Client: The surface this nanobody covers is a mostly helical face of the target, a GreA/GreB C-terminal domain-containing protein from Mucilaginibacter.

Target: MRTIPLILTKEEYKLLTDQYESVTTPVFNKQKLFQELKDAKIVGPQSMPLNVVSSNSDVLIWNINKNQTFSISIVAEDSPERGTNKIRVTDPIVVALLGYPAGAMTEWEMKDGINKFKVISVGQGRVDDALAGHHRS

Starting nanobody: QVQLVESGGALVQPGGSLRLSCAASGFTSNALYDRWYRQAPGKEREWVAGMWVKVGRTSYEDSVKGRFTISRDDARNTVYLQMNSLKPEDTAVYYCNVGFGGEYWGQGTQVTVSS

Modelled complex:
């Protein structure tokens, strides 16, 4: 009851364990990943819930510390990087949110310190069309 | 309390094989990873092999790839290291390490490969 386990594919799980092992990952983030990965729920890609951030999601995000709302489209590591909001699956913001459902909040240590993020909405191609204010709490 | 006990270390000739065991007690196999390390006299402890328990994905240090195999028997709550084609440079004390809310280490088991 205390925390909802992350929902991940095997490939996403591997990506997060690679981040856990990286020497550049901050201690705060390693500790969060340890707890998240220990209890993660592994699913096939066809069983990924639509409201969970995955490696091909469009995500509307609120950075609570900076009071900023922005959207990203998560793309594979080797994807062409053209596109203003195309974010690689290994980017810190994606690593912070992967496997979380819409409505979840989590903390992640970014270059400028620990930030709290809320996942406002998750979709494919619909997030940029959805007005950010209409999905608030 | 989590407790780890390694066994199976022995004196063996080059080219020989050994199977190390790490029996775990005091937890329900809710570990993130299993790992084997070794430490030769006068050297730092070095990682040898690892497994991510949830998915069973294994990895190995380059010098032991193809010769060593990490495995787990959940029914016995035991981690194994099968060591084949042993070389004198594999001589070390071998430790198992399990990631469960903290680091847990056994006391080690001595492997000596001598011609």
């Amino acid at each position: 009851m205390r925390t909802i386990p992350l929902i991940l594919t095997k490939e996403e799980y591997k990506l997060l364990t690679d981040q856990y092992e990286s020497v550049t990952t901050p201690v705060f983030n390693k500790q969060k990943l340890f707890q998240e990965l220990k209890d993660a729920k592994i699913v096939g890609p066809q069983s990924m819930p639509l409201n969970v951030v995955s490696s091909n999601s469009d995500v509307l995000i609120w950075n609570i510390n900076k009071n900023q709302t922005f959207s990203i489209s998560i793309v594979a590591e080797d994807s062409p990087e053209r596109g203003t909001n195309k974010i690689r699956v290994t980017d810190p913001i994606v690593v912070a949110l992967l496997g979380y459902p819409a409505g979840a909040m989590t903390e992640w240590e970014m270059k400028d310190g620990i930030n709290k993020f809320k996942v406002i909405s998750v979709g494919q191609g619909r997030v940029d069309d959805a007005l950010a204010g209409h999905h608030r709490s | 309390q989590v407790q780890l006990v390694e066994s199976g270390g022995a004196l063996v000739q080059p080219g020989g094989s050994l199977r190390l065991s790490c029996a775990a007690s005091g937890f329900t196999s809710n570990a993130l990873y299993d790992r084997w390390y070794r430490q030769a006299p006068g050297k730092e402890r070095e990682w040898v092999a690892g497994m991510w328990v949830k998915v069973g994905r294994t990895s190995y240090e380059d010098s032991v790839k193809g010769r060593f195999t990490i495995s787990r028997d959940d029914a016995r709550n035991t981690v194994y290291l099968q060591m084949n084609s042993l070389k004198p440079e594999d001589t070390a004390v071998y430790y198992c390490n399990v990631g469960f809310g903290g680091e847990y280490w056994g006391q080690g088991t001595q492997v000596t490969v001598s011609s």

Consultant: All structures and binding effects here are inferred by computation, not observed. Numbering runs sequentially along each chain, not by an antibody scheme. Replacements are always in the binder, and the residues they contact are the target's. Each variant is compared with the parent, the best design so far.

Client: What about R to D at position 57 in CDR2, with G to A at position 101 in CDR3? R57 lies against target K14 and hydrogen-bonds to T17; G101 grazes F34.

Consultant: The pair is predicted to be advantageous and becomes the parent. The pose shifts, D57 forms salt bridges with target K10 and K14, and A101 rests on F34. An acid probably suits those lysines better than another positive charge, though the added methyl may also help.

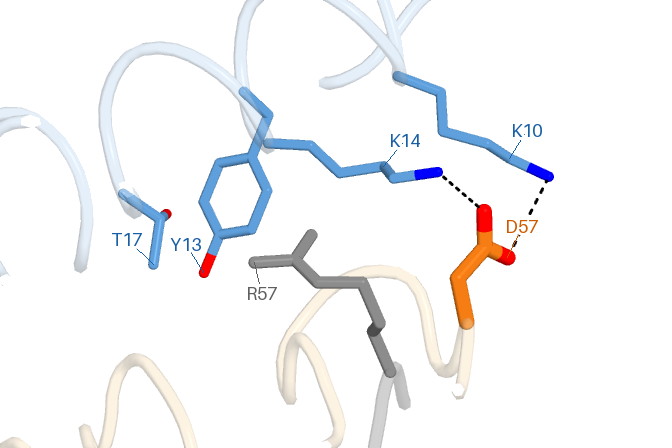
R to D at position 57 near target K10, K14 and T17, with the old side chain gray, the new orange and the target blue. Only one of the repeated predictions is pictured each time, with dashes for its possible hydrogen bonds; the text goes by what most predictions agree on, which may be fewer bonds.

Client: And L to E at position 32 in CDR1, with F to Q at position 100? L32 sits against target Y20, F34 and L37, and F100 against F34.

Consultant: This is predicted to be severely damaging. No reliable binding arrangement emerges, plausibly because both replacements bring polar groups to a hydrophobic patch.

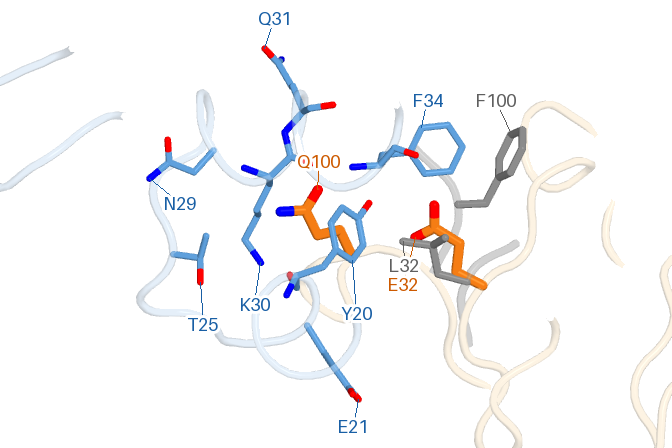
L to E at position 32 and F to Q at position 100, overlaid on the parent's pose near target Y20 and F34.

Client: Take N to E at position 30, D to Y at position 57 and A to F at position 101. The originals contact target K38, the K10/K14 pair and F34, respectively.

Consultant: Together they are predicted to be very damaging. Y57 touches K14 but cannot form salt bridges, while E30 and F101 only brush their partners. Lost charge pairing is one likely contributor.

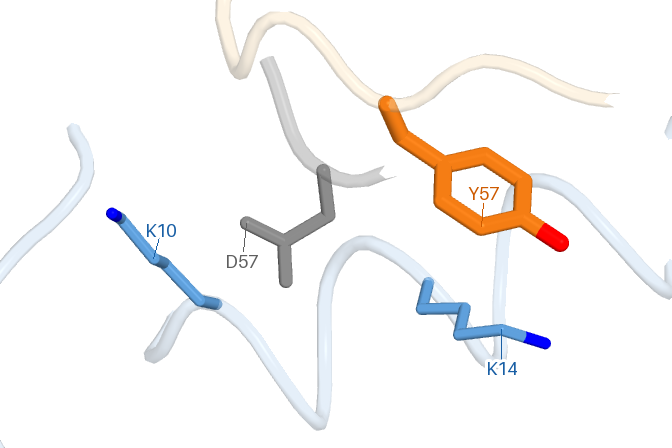
D to Y at position 57, beside target K10 and K14.

Client: What of W to K at position 52, with A to F at position 101? W52 covers target K14 and T17 and hydrogen-bonds to D18; A101 meets F34.

Consultant: The variant is predicted to be heavily damaging, and its placement is uncertain. K52 might be repelled by K14, or F101 might be too bulky.

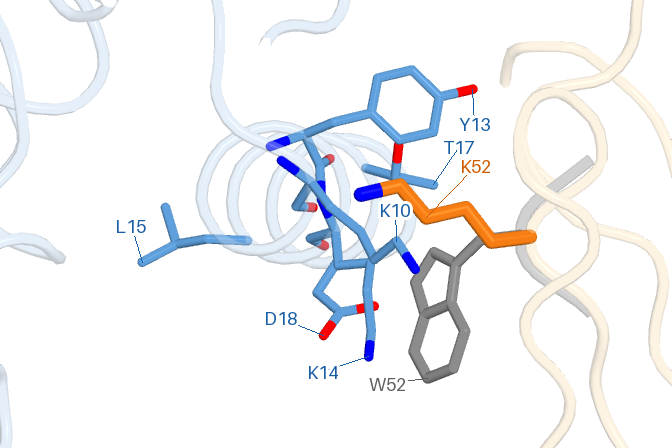
W to K at position 52, overlaid on the parent's pose near target K14, T17 and D18.

Client: Consider K to V at position 54 and F to L at position 100. K54 lies along target Y13 and I42 and hydrogen-bonds to the backbone of K38 and A40. F100 touches F34.

Consultant: These are predicted to be strongly damaging. V54 retains only Y13, and L100 hardly reaches F34. Valine lacks lysine's reach and hydrogen-bonding tip, which may explain the loss.

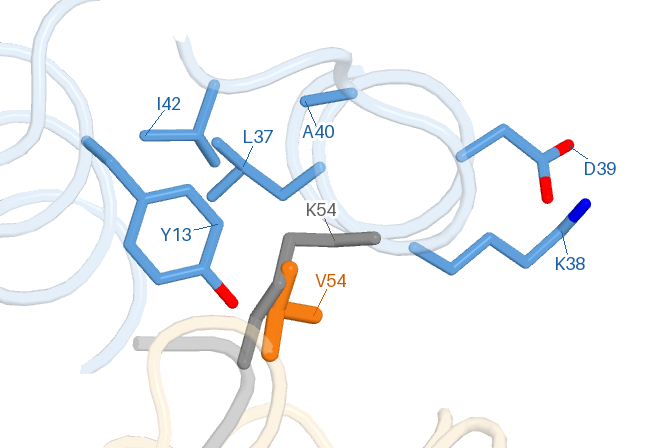
K to V at position 54, near target Y13, K38, A40 and I42.

Client: How about L to V at position 32, R to N at position 35 and K to R at position 54? L32 occupies the hydrophobic patch, R35 pairs with target D18 and E21, and K54 bonds to the target backbone.

Consultant: The trio is predicted to be severely damaging. With no dependable pose, blame cannot be divided among the smaller hydrophobe, the lost charge and the bulkier cation.

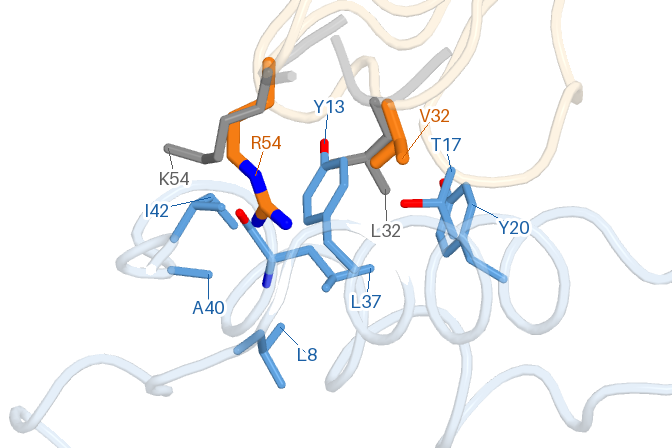
K to R at position 54 and L to V at position 32, overlaid on the parent's pose near target Y13, Y20, L37 and I42.

Client: Next is Y to R at position 33, W to F at position 52 and G to L at position 99. Y33 contacts target T17, Y20 and E21; W52 meets K14, T17 and D18; G99 has no lasting contact.

Consultant: This combination is predicted to be advantageous, and all three carry forward. R33 bridges to target D18 and E21, F52 lies over Y13, K14 and T17, and L99 covers Y20 and E21. Charge pairing and added packing apparently outweigh binder R35 losing D18 and binder E103 approaching the like-charged E21.

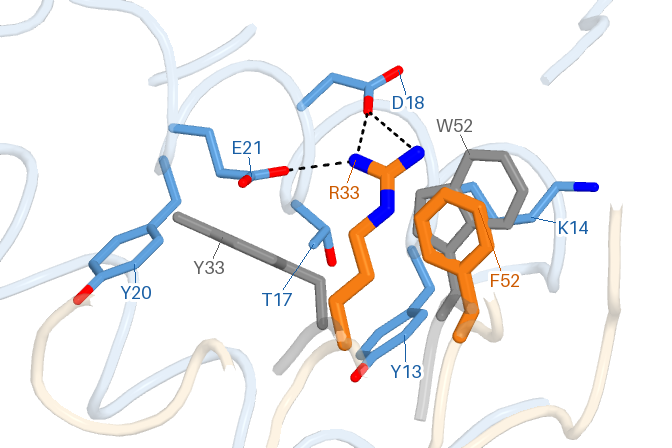
W to F at position 52 and Y to R at position 33, near target Y13, K14, T17, D18 and E21.

Client: Then R to Q at position 33, with K to V at position 54? R33 holds those two acids, and K54 still reaches the target backbone.

Consultant: That is predicted to be very damaging. Q33 touches just target T17 and V54 just Y13, so two likely polar anchors disappear together.

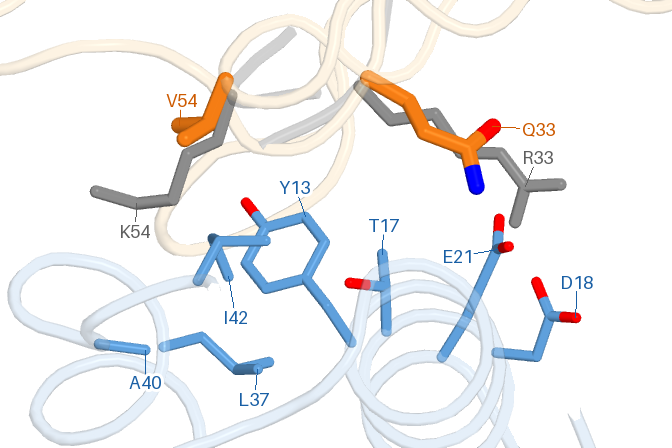
K to V at position 54 and R to Q at position 33, near target Y13, T17, D18, E21 and A40.

Client: What about V to L at position 55, with F to L at position 100? V55 nestles among target K10, Y13, K14 and I42; F100 rests on F34.

Consultant: The pair is predicted to be advantageous and gives the new parent. L55 keeps the same neighbours, perhaps filling the space better, and L100's backbone hydrogen-bonds to target Y20. Since L100 is acceptable here, V54 looks the likelier culprit in their earlier pairing.

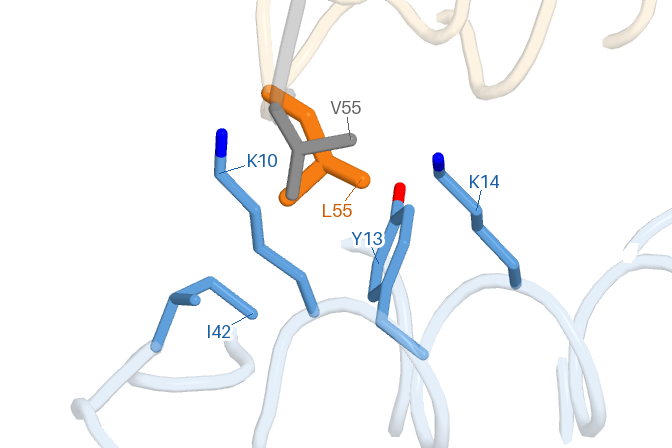
V to L at position 55, among target K10, Y13, K14 and I42.

Client: Suppose we take R to Y at position 33, F to L at position 52 and L to Q at position 99. R33 pairs with the target's acids, F52 covers Y13, K14 and T17, and L99 covers Y20 and E21.

Consultant: The set is predicted to be strongly damaging. Y33 has no salt bridges, L52 loses Y13, and binder G102 loses its backbone bond to Y20. A new hydrogen bond from Q99 to Y20 seemingly cannot compensate.

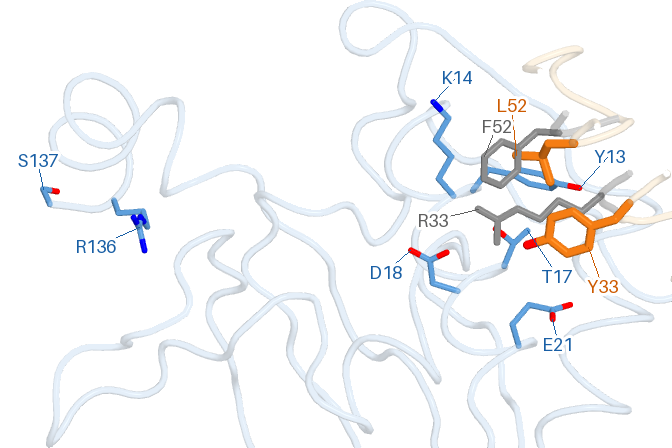
R to Y at position 33 and F to L at position 52, near target Y13, T17, D18 and E21.

Client: And N to E at position 30, with L to T at position 55? N30 leans on target K38, while L55 has its four neighbours.

Consultant: This is predicted to be damaging, though less drastically. E30 leaves K38 and skims F34, and T55 loses K14. Thinner packing may be responsible.

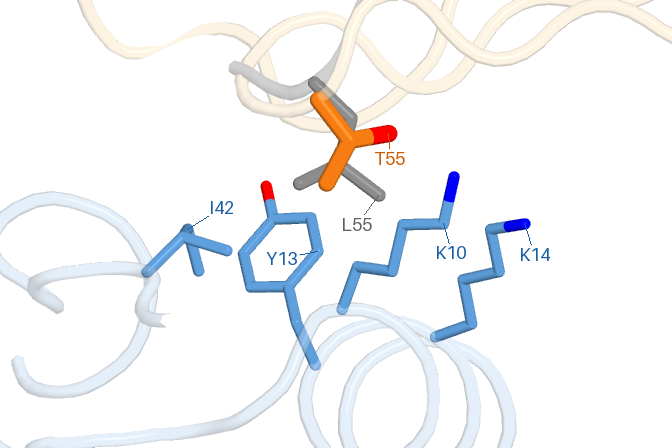
L to T at position 55, among target K10, Y13, K14 and I42.

Client: What of L to V at position 32, with F to W at position 52? L32 spans target Y20, F34 and L37; F52 spans Y13, K14 and T17.

Consultant: These too are predicted to be damaging. W52 keeps the same partners, but V32 reaches only F34, suggesting that valine is too short.

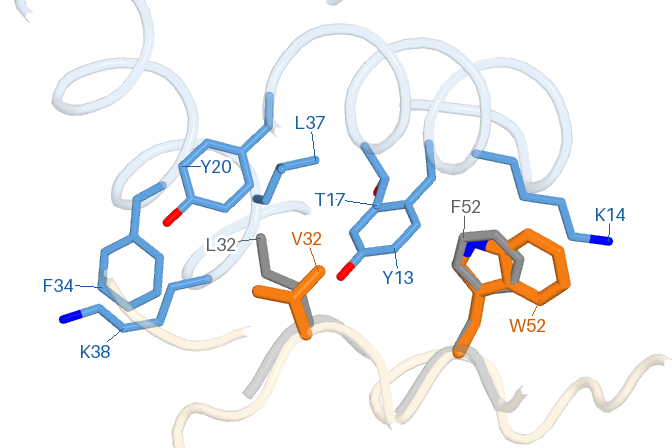
L to V at position 32 and F to W at position 52, near target Y13, T17, Y20, F34 and L37.

Client: Consider R to S at position 35 and L to P at position 99. R35 forms a salt bridge with target E21, and L99 lies against Y20 and E21.

Consultant: The variant is predicted to be heavily damaging. S35 scarcely meets E21. P99 makes a backbone bond to Y20, but binder N30, A101 and G102 lose contacts, so proline may be distorting CDR3.

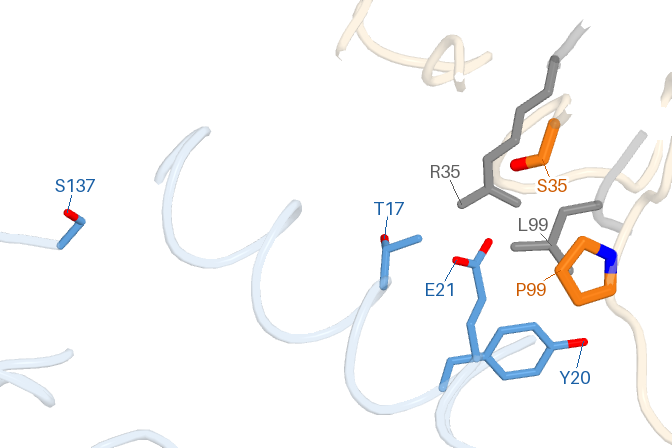
L to P at position 99 and R to S at position 35, near target Y20 and E21.

Client: How about L to W at position 32, L to V at position 100 and A to V at position 101? L32 sits in the hydrophobic patch, L100's backbone bonds to target Y20, and A101 touches F34.

Consultant: Together they are predicted to be very damaging. W32 adds hydrogen bonds to target Y13 and T17, and V101 takes over the Y20 bond from position 100, so the contacts offer no clear explanation. Extra bulk may displace binder N30 and K54, which both lose contacts with K38.

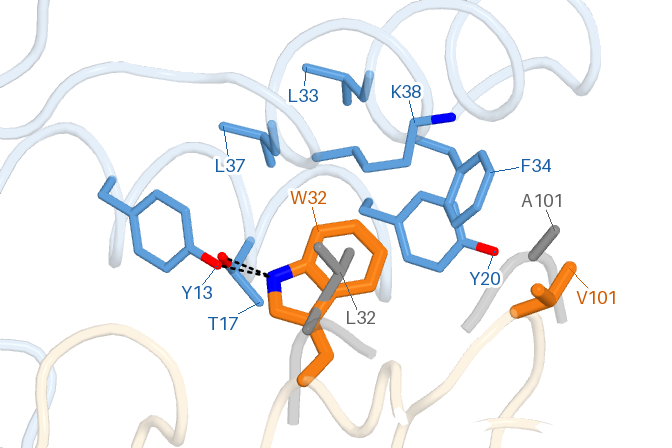
L to W at position 32 and A to V at position 101, near target Y13, T17, Y20, F34 and L37.

Client: Then D to E at position 57, with L to V at position 99? D57 pairs with target K10 and K14; L99 covers Y20 and E21.

Consultant: The pair is predicted to be tolerated, with no clear gain, so the parent stays. Both salt bridges and V99's packing persist, presumably because each replacement preserves the chemistry.

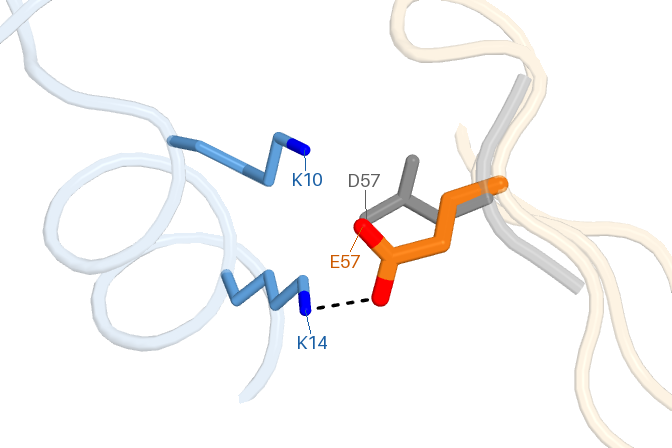
D to E at position 57, beside target K10 and K14.

Client: And L to I at position 99, with A to E at position 101? The originals contact target Y20 and E21, and F34, respectively.

Consultant: This is also predicted to be tolerated, leaving the parent unchanged. Both keep their partners; E101 may lay its carbon stem on F34 with its charge exposed.

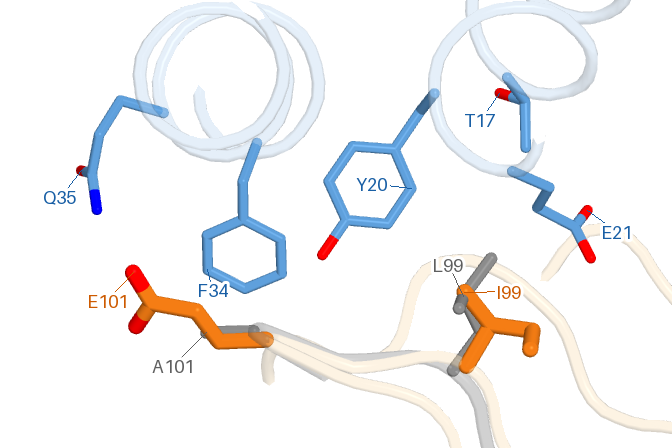
L to I at position 99 and A to E at position 101, near target Y20, E21 and F34.

Client: What about R to L at position 33, with D to T at position 57? R33 bridges to target D18 and E21, and D57 to K10 and K14.

Consultant: That is predicted to be severely damaging. No convincing pose remains, probably because neither charged patch keeps its full pairing.

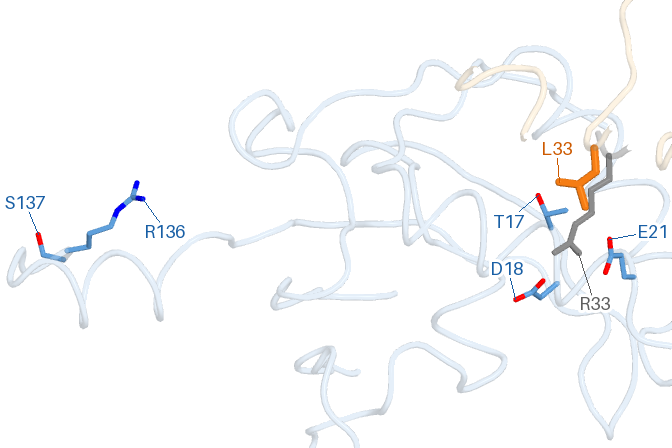
R to L at position 33, near target T17, D18 and E21.

Client: Which design comes out best overall?

Consultant: The current parent, carrying R33, F52, L55, D57, L99, L100 and A101. It is predicted to bind far better than the start, with a confidently modelled interface.

Its sequence: QVQLVESGGALVQPGGSLRLSCAASGFTSNALRDRWYRQAPGKEREWVAGMFVKLGDTSYEDSVKGRFTISRDDARNTVYLQMNSLKPEDTAVYYCNVLLAGEYWGQGTQVTVSS

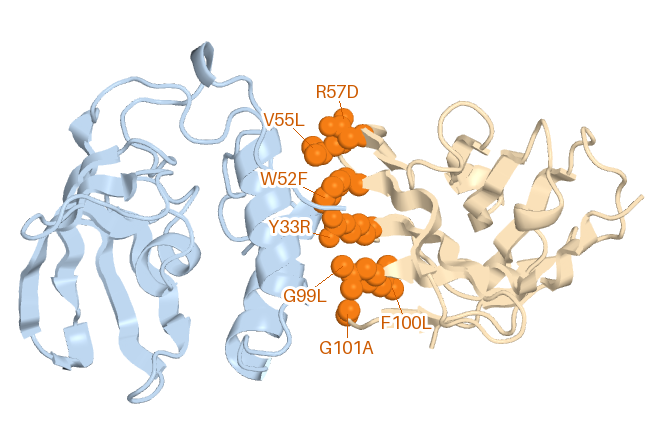
The final complex, with the target pale blue, the binder pale orange and side chains differing from the start as orange spheres.

Client: So what does this target want?

Consultant: Replacements came in groups, so individual roles are inferred. The predictions favor complementary charges: arginines at binder positions 33 and 35 facing target D18 and E21, and either acid at 57 facing K10 and K14. They favor lysine at 54, reaching the target backbone, and retaining N30 against K38.

For packing, they favor leucine at 32 on target Y20, F34 and L37, phenylalanine at 52 and leucine at 55 around Y13, and an aliphatic residue at 99, with the CDR3 backbone bonding to Y20. They disfavor neutralizing the charged anchors, shrinking, enlarging or charging position 32, proline at 99 and phenylalanine at 101.